# Nanobody mutants against pyridoxal phosphate homeostasis protein

The target is bacterial pyridoxal phosphate homeostasis protein: MVDIATNLQRVRERIAAAAERVGRDPAEVTLVAVTKTHPPEVIRAAYELGLRHFGENRVEEAAGKVGELPEDITWHMVGHLQSRKAAPAVDLFDIVHSVDRVKLARRLDRFCAARDRTMPVLLEVNVSGEASKYGFPIADRDTLEAAIAEILTLPHVRIEGLMTMAPIVADPEDARPVFRGLRELRDALATRFPQVEWRHLSMGMTDDFEVAIEEGATIVRIGRAIFGPRGTR

The starting nanobody, numbered sequentially rather than by an antibody scheme: EVQLVESGGGLVQPGGSLTLSCAASGSTFSIRAMAWYRQAPGKKRELVAGIRTVGSASYMDSVKGRFTISRDNAKNSVYLQMNSLRAEDTAVYYCAAITLGIPLRQYWGQGTLVTVSS

Predicted starting complex, target first:
Amino acid sequence: MVDIATNLQRVRERIAAAAERVGRDPAEVTLVAVTKTHPPEVIRAAYELGLRHFGENRVEEAAGKVGELPEDITWHMVGHLQSRKAAPAVDLFDIVHSVDRVKLARRLDRFCAARDRTMPVLLEVNVSGEASKYGFPIADRDTLEAAIAEILTLPHVRIEGLMTMAPIVADPEDARPVFRGLRELRDALATRFPQVEWRHLSMGMTDDFEVAIEEGATIVRIGRAIFGPRGTR
Amino acid sequence: EVQLVESGGGLVQPGGSLTLSCAASGSTFSIRAMAWYRQAPGKKRELVAGIRTVGSASYMDSVKGRFTISRDNAKNSVYLQMNSLRAEDTAVYYCAAITLGIPLRQYWGQGTLVTVSS
């Protein structure tokens, strides 16, 4: 049986150690527990241990869980979001990490307007080209900046930072350039768009989150290190 | 900014009932849920019941079947009907508004005391 309490304690210690190595306050790092494949009772066990941030990859899976769980959970959409699922996503999630095109932002804006809500979003950037087919390509700065300018006209969507996926690598240090690239992009965009509060860098997962924290991650997305290999129940 | 005003607390005998009320004002458009928390002396504040804007409700295990949370959208108000009260329910009860954002912001009322005693 997976011992979530022990696993979570170890993850929290590793987060704190990584932050301290670079002179950061560990409280600057938000742990998002990724709950893909895990049922509500497993999520409630993690909630009882103090977790308040949970991430889901798919809207339909989240729809079966969110209403059964405490209202002070912050729900993060961390997986690719198809434009046709924007309406249910607005009903279920408090933040979307995976905005990688203007069309999706417009649909989020439309359905938020209909619900008298505003959606915080992170823009997904493809830094390496190896980890994912999704995300604004980092090499095409002009396209990204034009998209940001257009998204800023949307009153019910609020850009709050960036997200990236690092490639799977044998040595977590090989992911460091990806995380550094996202941080440096955030810093450049903050100069270009000072009206945006660039709060977040969502980067780093089970195998590389310490390196991501050292490079400035403010959100890490951790599943297996907390819950084990998968929820088969 | 959201302001919350609780009412309805008081002294009640075991087995009795109370209804707590909370009215929200200010920037209420950003509220995605309202909740009741409680804090007994020397204990941590705990979530008792919550209700989402879309109407789903949740409860801590020890109050399921005894407490009911509801909302009145016209009054921007939330209610906690507390039945079959026990001595262990004695606490200061706080209304909270949970607003969209990262991190979620919680706005708190000043609290209303519920005492369950013979």
């Amino acid at each position: 049986m997976v011992d979530i309490a022990t696993n979570l304690q170890r993850v929290r210690e590793r987060i704190a150690a990584a932050a301290e190595r670079v002179g950061r306050d560990p409280a600057e790092v938000t742990l998002v527990a990724v709950t893909k494949t895990h049922p509500p009772e497993v999520i409630r066990a993690a909630y009882e241990l103090g977790l308040r941030h949970f991430g889901e990859n798919r809207v339909e899976e989240a729809a079966g869980k969110v209403g059964e769980l405490p209202e002070d959970i912050t729900w993060h959409m961390v997986g690719h979001l198809q434009s046709r699922k924007a309406a249910p996503a607005v009903d279920l999630f408090d933040i979307v990490h995976s905005v990688d095109r203007v069309k999706l932002a417009r649909r989020l804006d439309r359905f938020c307007a209909a619900r008298d809500r505003t959606m915080p979003v992170l823009l997904e950037v493809n830094v390496s080209g190896e980890a994912s087919k999704y995300g604004f390509p980092i090499a095409d700065r002009d396209t990204l900046e034009a998209a940001i300018a257009e998204i800023l006209t949307l009153p019910h969507v609020r850009i709050e930072g960036l997200m990236t996926m690092a490639p799977i690598v044998a040595d977590p240090e090989d992911a460091r350039p990806v995380f550094r690239g996202l941080r440096e992009l955030r810093d450049a965009l903050a100069t270009r768009f000072p009206q945006v509060e660039w709060r977040h860098l969502s980067m780093g997962m089970t195998d590389d989150f310490e390196v991501a924290i050292e490079e400035g991650a403010t959100i890490v997305r951790i599943g297996r290190a907390i819950f084990g290999p998968r929820g088969t129940r | 900014e959201v302001q919350l005003v609780e009412s309805g607390g008081g002294l009640v005998q075991p087995g009795g009932s109370l209804t707590l009320s909370c009215a929200a004002s200010g920037s209420t458009f950003s509220i995605r849920a309202m909740a009741w928390y409680r804090q007994a002396p020397g204990k941590k504040r705990e979530l008792v019941a919550g209700i989402r804007t879309v109407g789903s409700a949740s409860y801590m295990d020890s109050v399921k079947g005894r407490f009911t949370i509801s909302r009145d959208n016209a009054k921007n108000s939330v209610y906690l009907q507390m039945n079959s009260l026990r001595a262990e329910d004695t606490a200061v009860y706080y209304c909270a508004a949970i607003t969209l954002g990262i991190p979620l912001r919680q706005y708190w009322g000043q609290g209303t005391l519920v005492t369950v005693s013979s």

Every structure here is computed, and every binding outcome is a prediction rather than a measurement.

## CDR1 and CDR2

Is it true, as my colleague thinks, that the nanobody with F29->H and A57->T binds more poorly than the starting design?

Result: No, it is predicted to bind far more strongly. In CDR1, H29 only grazes target D116, as the phenylalanine does. In CDR2, T57 keeps alanine's faint contacts with target G67 and E71 and adds one with E68. Elsewhere, binder S56 settles against target G67 and binder I102 against target P120, while binder L47 leaves target P70.

The gain may come from a shift in how the loops sit, but neither replacement can be credited alone. Both are carried forward in the working design.

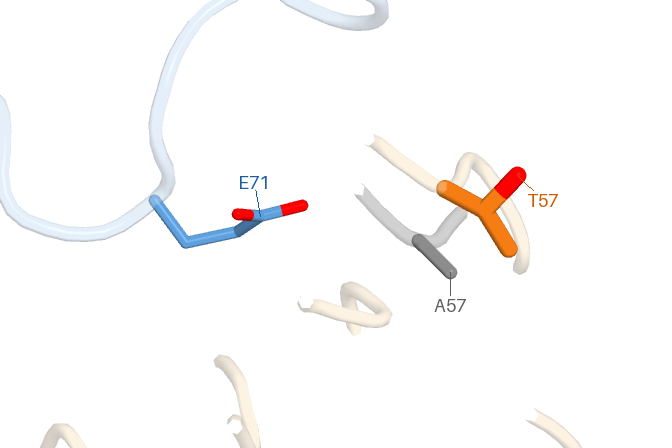
A57->T is shown near target E71, with the old side chain in gray, the new one in orange and target residues in blue. These views use one predicted model apiece and draw its polar contacts as dashes; the text counts only contacts that most of the models share.

Might you tell me whether S58->G makes this nanobody a weaker binder?

Result: Yes, a far weaker one in the prediction. In CDR2, S58 hydrogen-bonds to target E71 through both its backbone and its side chain, and the mutant has no reliable modelled complex. Glycine removes the hydroxyl and makes the backbone more flexible, which probably undermines both bonds. The working design keeps S58.

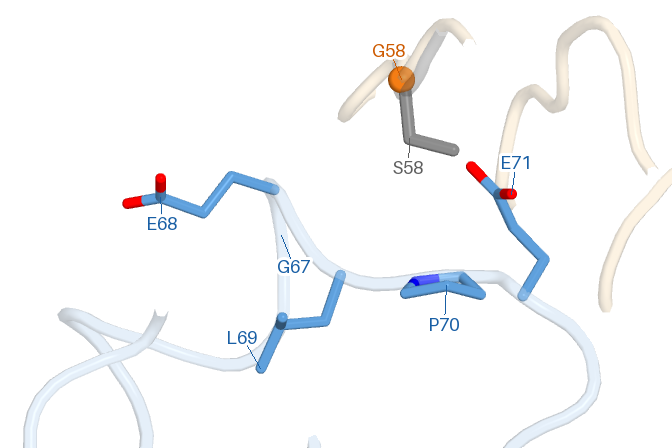
The S58->G mutant is laid onto the earlier design's pose beside target G67 through E71.

## CDR3 and the contacts around target E71

How does the binder replacement I98->R alter the interaction with the target?

Result: The predicted interaction is greatly diminished. I98, in CDR3, rests against target E71 and D72, whereas the arginine mutant cannot be placed with confidence. A positive charge might seem a natural partner for two acidic residues, but the position appears to need isoleucine's compact, branched shape more. I98 stays.

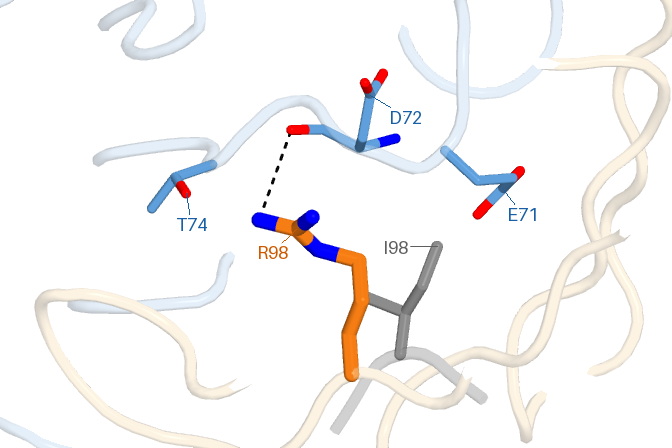
I98->R is shown with target E71, D72 and T74.

What does L100->P in the binder's CDR3 do to the interaction?

Result: It is expected to tighten the interaction. Proline lies against target R117, just as leucine does. Binder L47 regains its contact with target P70, and binder I102 loses its contact with target P120. That exchange does not clearly explain the gain, though proline may help by holding CDR3 in a suitable shape. P100 joins the working design.

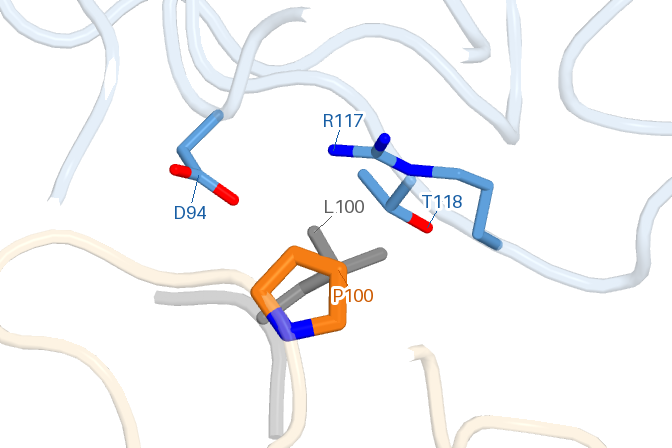
L100->P is shown with target D94, R117 and T118.

True or false: making S58->I and I98->R together in the binder strengthens binding?

Result: False; predicted binding gets much weaker. The working design has S58 hydrogen-bonded to target E71 and I98 against target E71 and D72, while this mutant finds no dependable binding arrangement. Isoleucine cannot supply serine's hydroxyl, but I98->R is already very damaging alone, so the cost of S58->I cannot be separated out. Neither is kept.

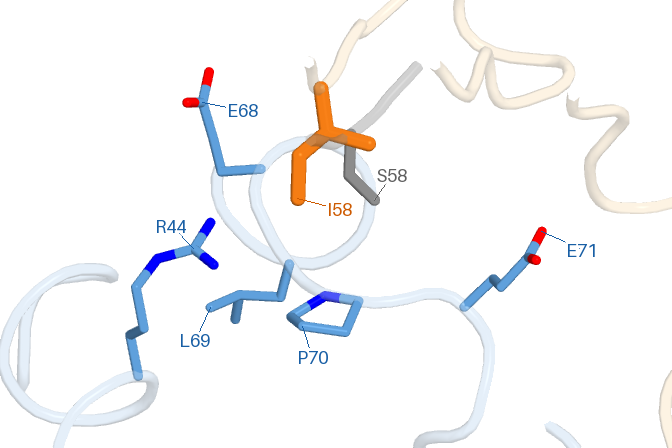
S58->I is shown with target R44 and E68 through E71.

Is my colleague right that the nanobody with R32->K and I51->L binds more poorly than the working design?

Result: Yes, the prediction agrees with your colleague. In CDR1, R32 hydrogen-bonds to the backbone of target E71 and I73 and forms a salt bridge with target D94. Lysine keeps the I73 bond and the salt bridge, and also leans on D94, but loses the E71 bond. Binder position 51 only brushes target E71 with either side chain, and binder R52 gains a salt bridge to that glutamate.

Arginine's forked tip can bond to more partners than lysine's single amine, which plausibly explains the decline, although a role for I51->L cannot be excluded. Both replacements are dropped.

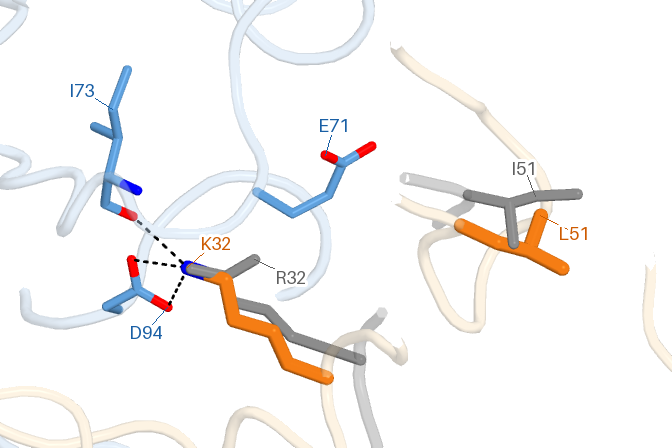
R32->K and I51->L are shown with target E71, I73 and D94.

## CDR2 along target V66 to E71

Could you tell me whether G50->A weakens this binder?

Result: Yes, it is computed to be a much weaker binder. Binder G50 makes only glancing contact with target E71, yet adding a methyl group leaves no trustworthy model of the complex. Glycine's value may be the room it leaves for that glutamate and the binder side chains around it. G50 is retained.

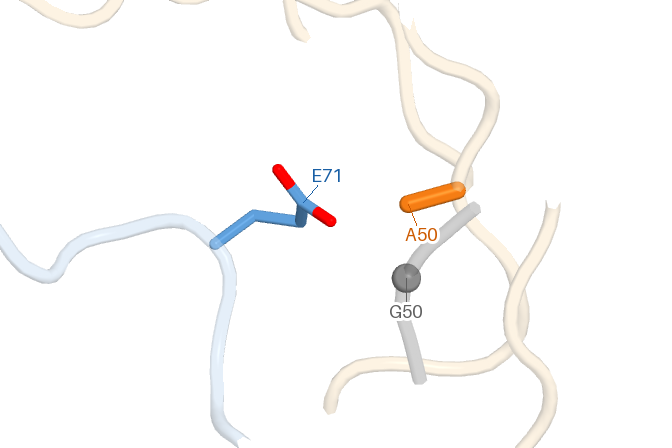
G50->A is shown beside target E71.

How does G50->L, at the same binder position, change the interaction?

Result: The modelled interaction is sharply reduced. Leucine could in principle offer target E71 more surface than glycine does, but no convincing bound structure emerges. As with alanine, crowding is a reasonable explanation, and the working design is unchanged.

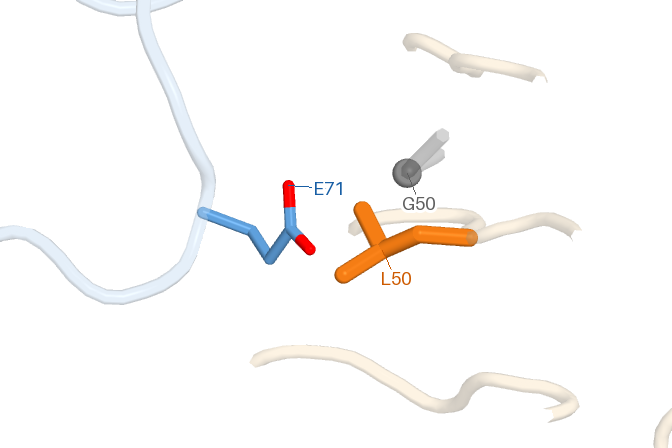
G50->L is shown beside target E71.

What does the binder replacement S56->E do to the interaction?

Result: It is predicted to loosen it greatly. S56 sits against target G67, a helix residue, and hydrogen-bonds to its backbone. The mutant's placement is too uncertain to give new contacts. Glutamate is probably too long for this close approach, and its charge may be repelled by nearby target E68. S56 stays.

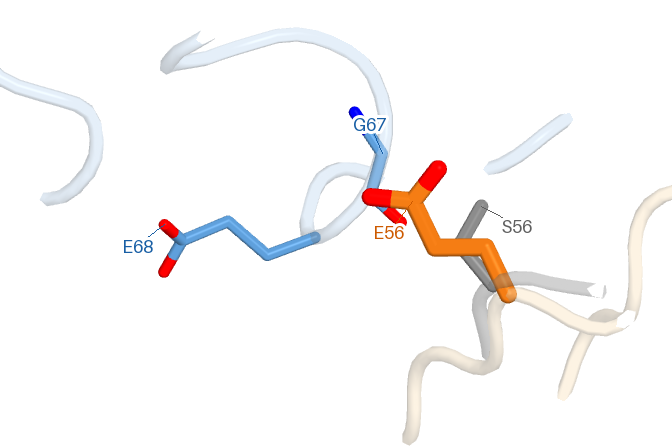
The S56->E mutant is laid onto the earlier design's pose beside target G67 and E68.

True or false: R52->M in the binder strengthens binding?

Result: False; binding is expected to be far weaker. In the working design, R52 hydrogen-bonds to the backbone of target V66, L69 and P70 and lies against V66 and E71. The methionine mutant yields no reliable complex. Methionine is long but has no charge or side-chain hydrogen-bond donor, so the loss of those polar contacts is the likely cause. R52 is kept.

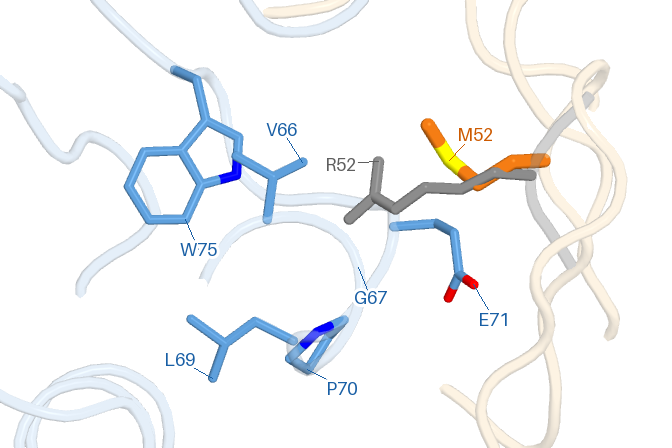
R52->M is shown with target V66, G67, L69, P70, E71 and W75.

My colleague thinks the nanobody's G50->K mutant binds more poorly than the working design. Is that so?

Result: Yes, predicted binding is far poorer. Lysine might be expected to turn glycine's slight contact with target E71 into a salt bridge, but this mutant has no well-defined position on the target. Its resemblance to the alanine and leucine mutants suggests that size matters more here than charge. G50 remains.

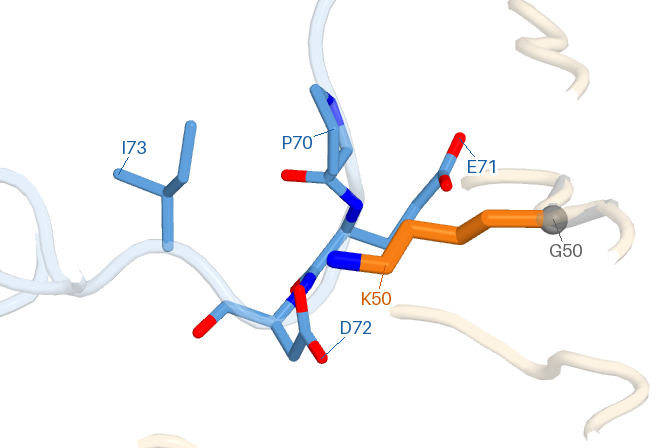
The G50->K mutant is laid onto the earlier design's pose beside target P70, E71, D72 and I73.

## CDR3 near target I95

Would you tell me whether I102->F makes the nanobody a weaker binder?

Result: Not weaker; it is predicted to be stronger, in fact. Binder I102 rests on target I95 alone. Phenylalanine keeps that contact and also reaches target T30, H53, H76, H200 and I219, all in strands. Its broad ring seems to cover a patch of histidines and nonpolar groups that isoleucine leaves mostly unused. F102 enters the working design.

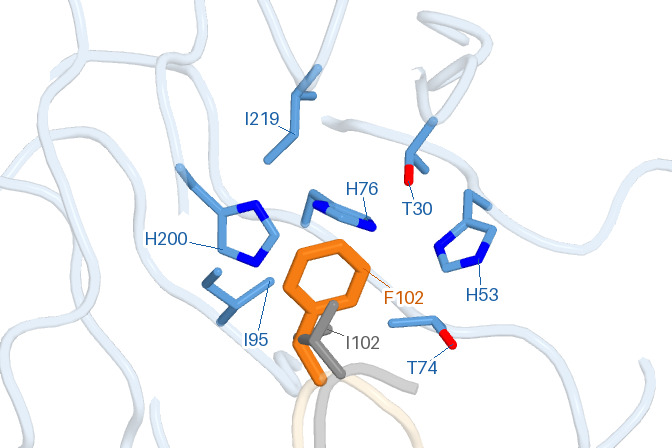
I102->F is shown with target T30, H53, T74, H76, I95, H200 and I219.

How does F102->R in the binder alter the interaction?

Result: The computed interaction is much diminished. Arginine still touches target I95, and it forms a salt bridge with target E160 and a hydrogen bond with target H200, but it gives up the rest of the ring's packing. Binder L104 also loses contact with target T74, while binder R52 gains a salt bridge to target E71. The new polar bonds apparently cannot make up for the lost packing, so F102 stays.

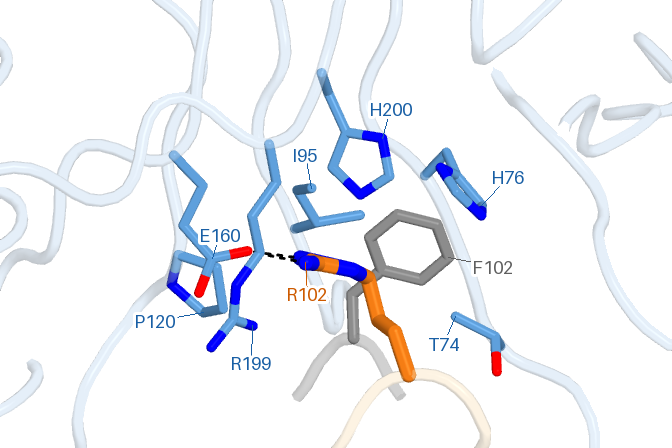
F102->R is shown with target T74, H76, I95, P120, E160, R199 and H200.

## The base of CDR2

What does G50->K do to the interaction now that the binder carries F102?

Result: It loosens the predicted interaction by a wide margin. This time a bound structure can be modelled. Where glycine only skims target E71, K50 forms a salt bridge with it, presses on target G67 and E71, and hydrogen-bonds to the backbone of target V66, G67 and L69. Binder R32 and R52 also gain salt bridges to target E71.

However, binder Y37 loses its hydrogen bond to target D72, binder L47 leaves target P70, and binder R52 trades its backbone bond with target V66 for one with target D91. Making room for lysine seems to displace established contacts, so many new bonds need not mean a better interface. The replacement is not kept.

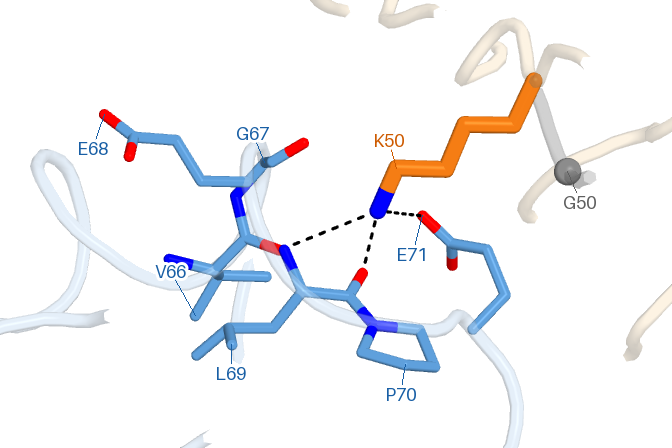
G50->K is shown with target V66 through E71.

## The whole interface

The best design of the series carries F29->H, A57->T, L100->P and I102->F, and is predicted to bind far better than the start: EVQLVESGGGLVQPGGSLTLSCAASGSTHSIRAMAWYRQAPGKKRELVAGIRTVGSTSYMDSVKGRFTISRDNAKNSVYLQMNSLRAEDTAVYYCAAITPGFPLRQYWGQGTLVTVSS

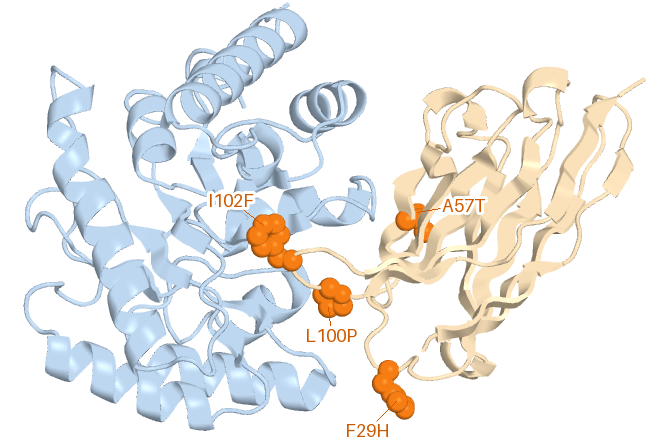
The final complex is shown with the target in pale blue, the binder in pale orange and the side chains that differ from the start as orange spheres.

What does this target want from a binder?

The predictions favor a close, hydrogen-bonded fit around target V66 to I73, centered on E71. On the binder, that means arginines at 32 and 52 to engage the target backbone, with R32 also pairing with target D94. It also means small hydroxyl-bearing serines at 56 and 58, a compact nonpolar isoleucine at 98, and glycine at 50, apparently to leave room. Framework residues Y37 and L47 meet target D72 and P70, though neither is varied here.

In CDR3, the predictions favor proline at 100, against target R117, and an aromatic ring at 102, against the strands around target I95. Binder H29 and T57 are supported only as a pair.

They disfavor every side chain tried at binder position 50, glutamate at 56, glycine at 58 and methionine at 52. Acidic target residues nearby are not reason enough to add positive charge: lysine at 50 and arginine at 98 or 102 all greatly weaken predicted binding.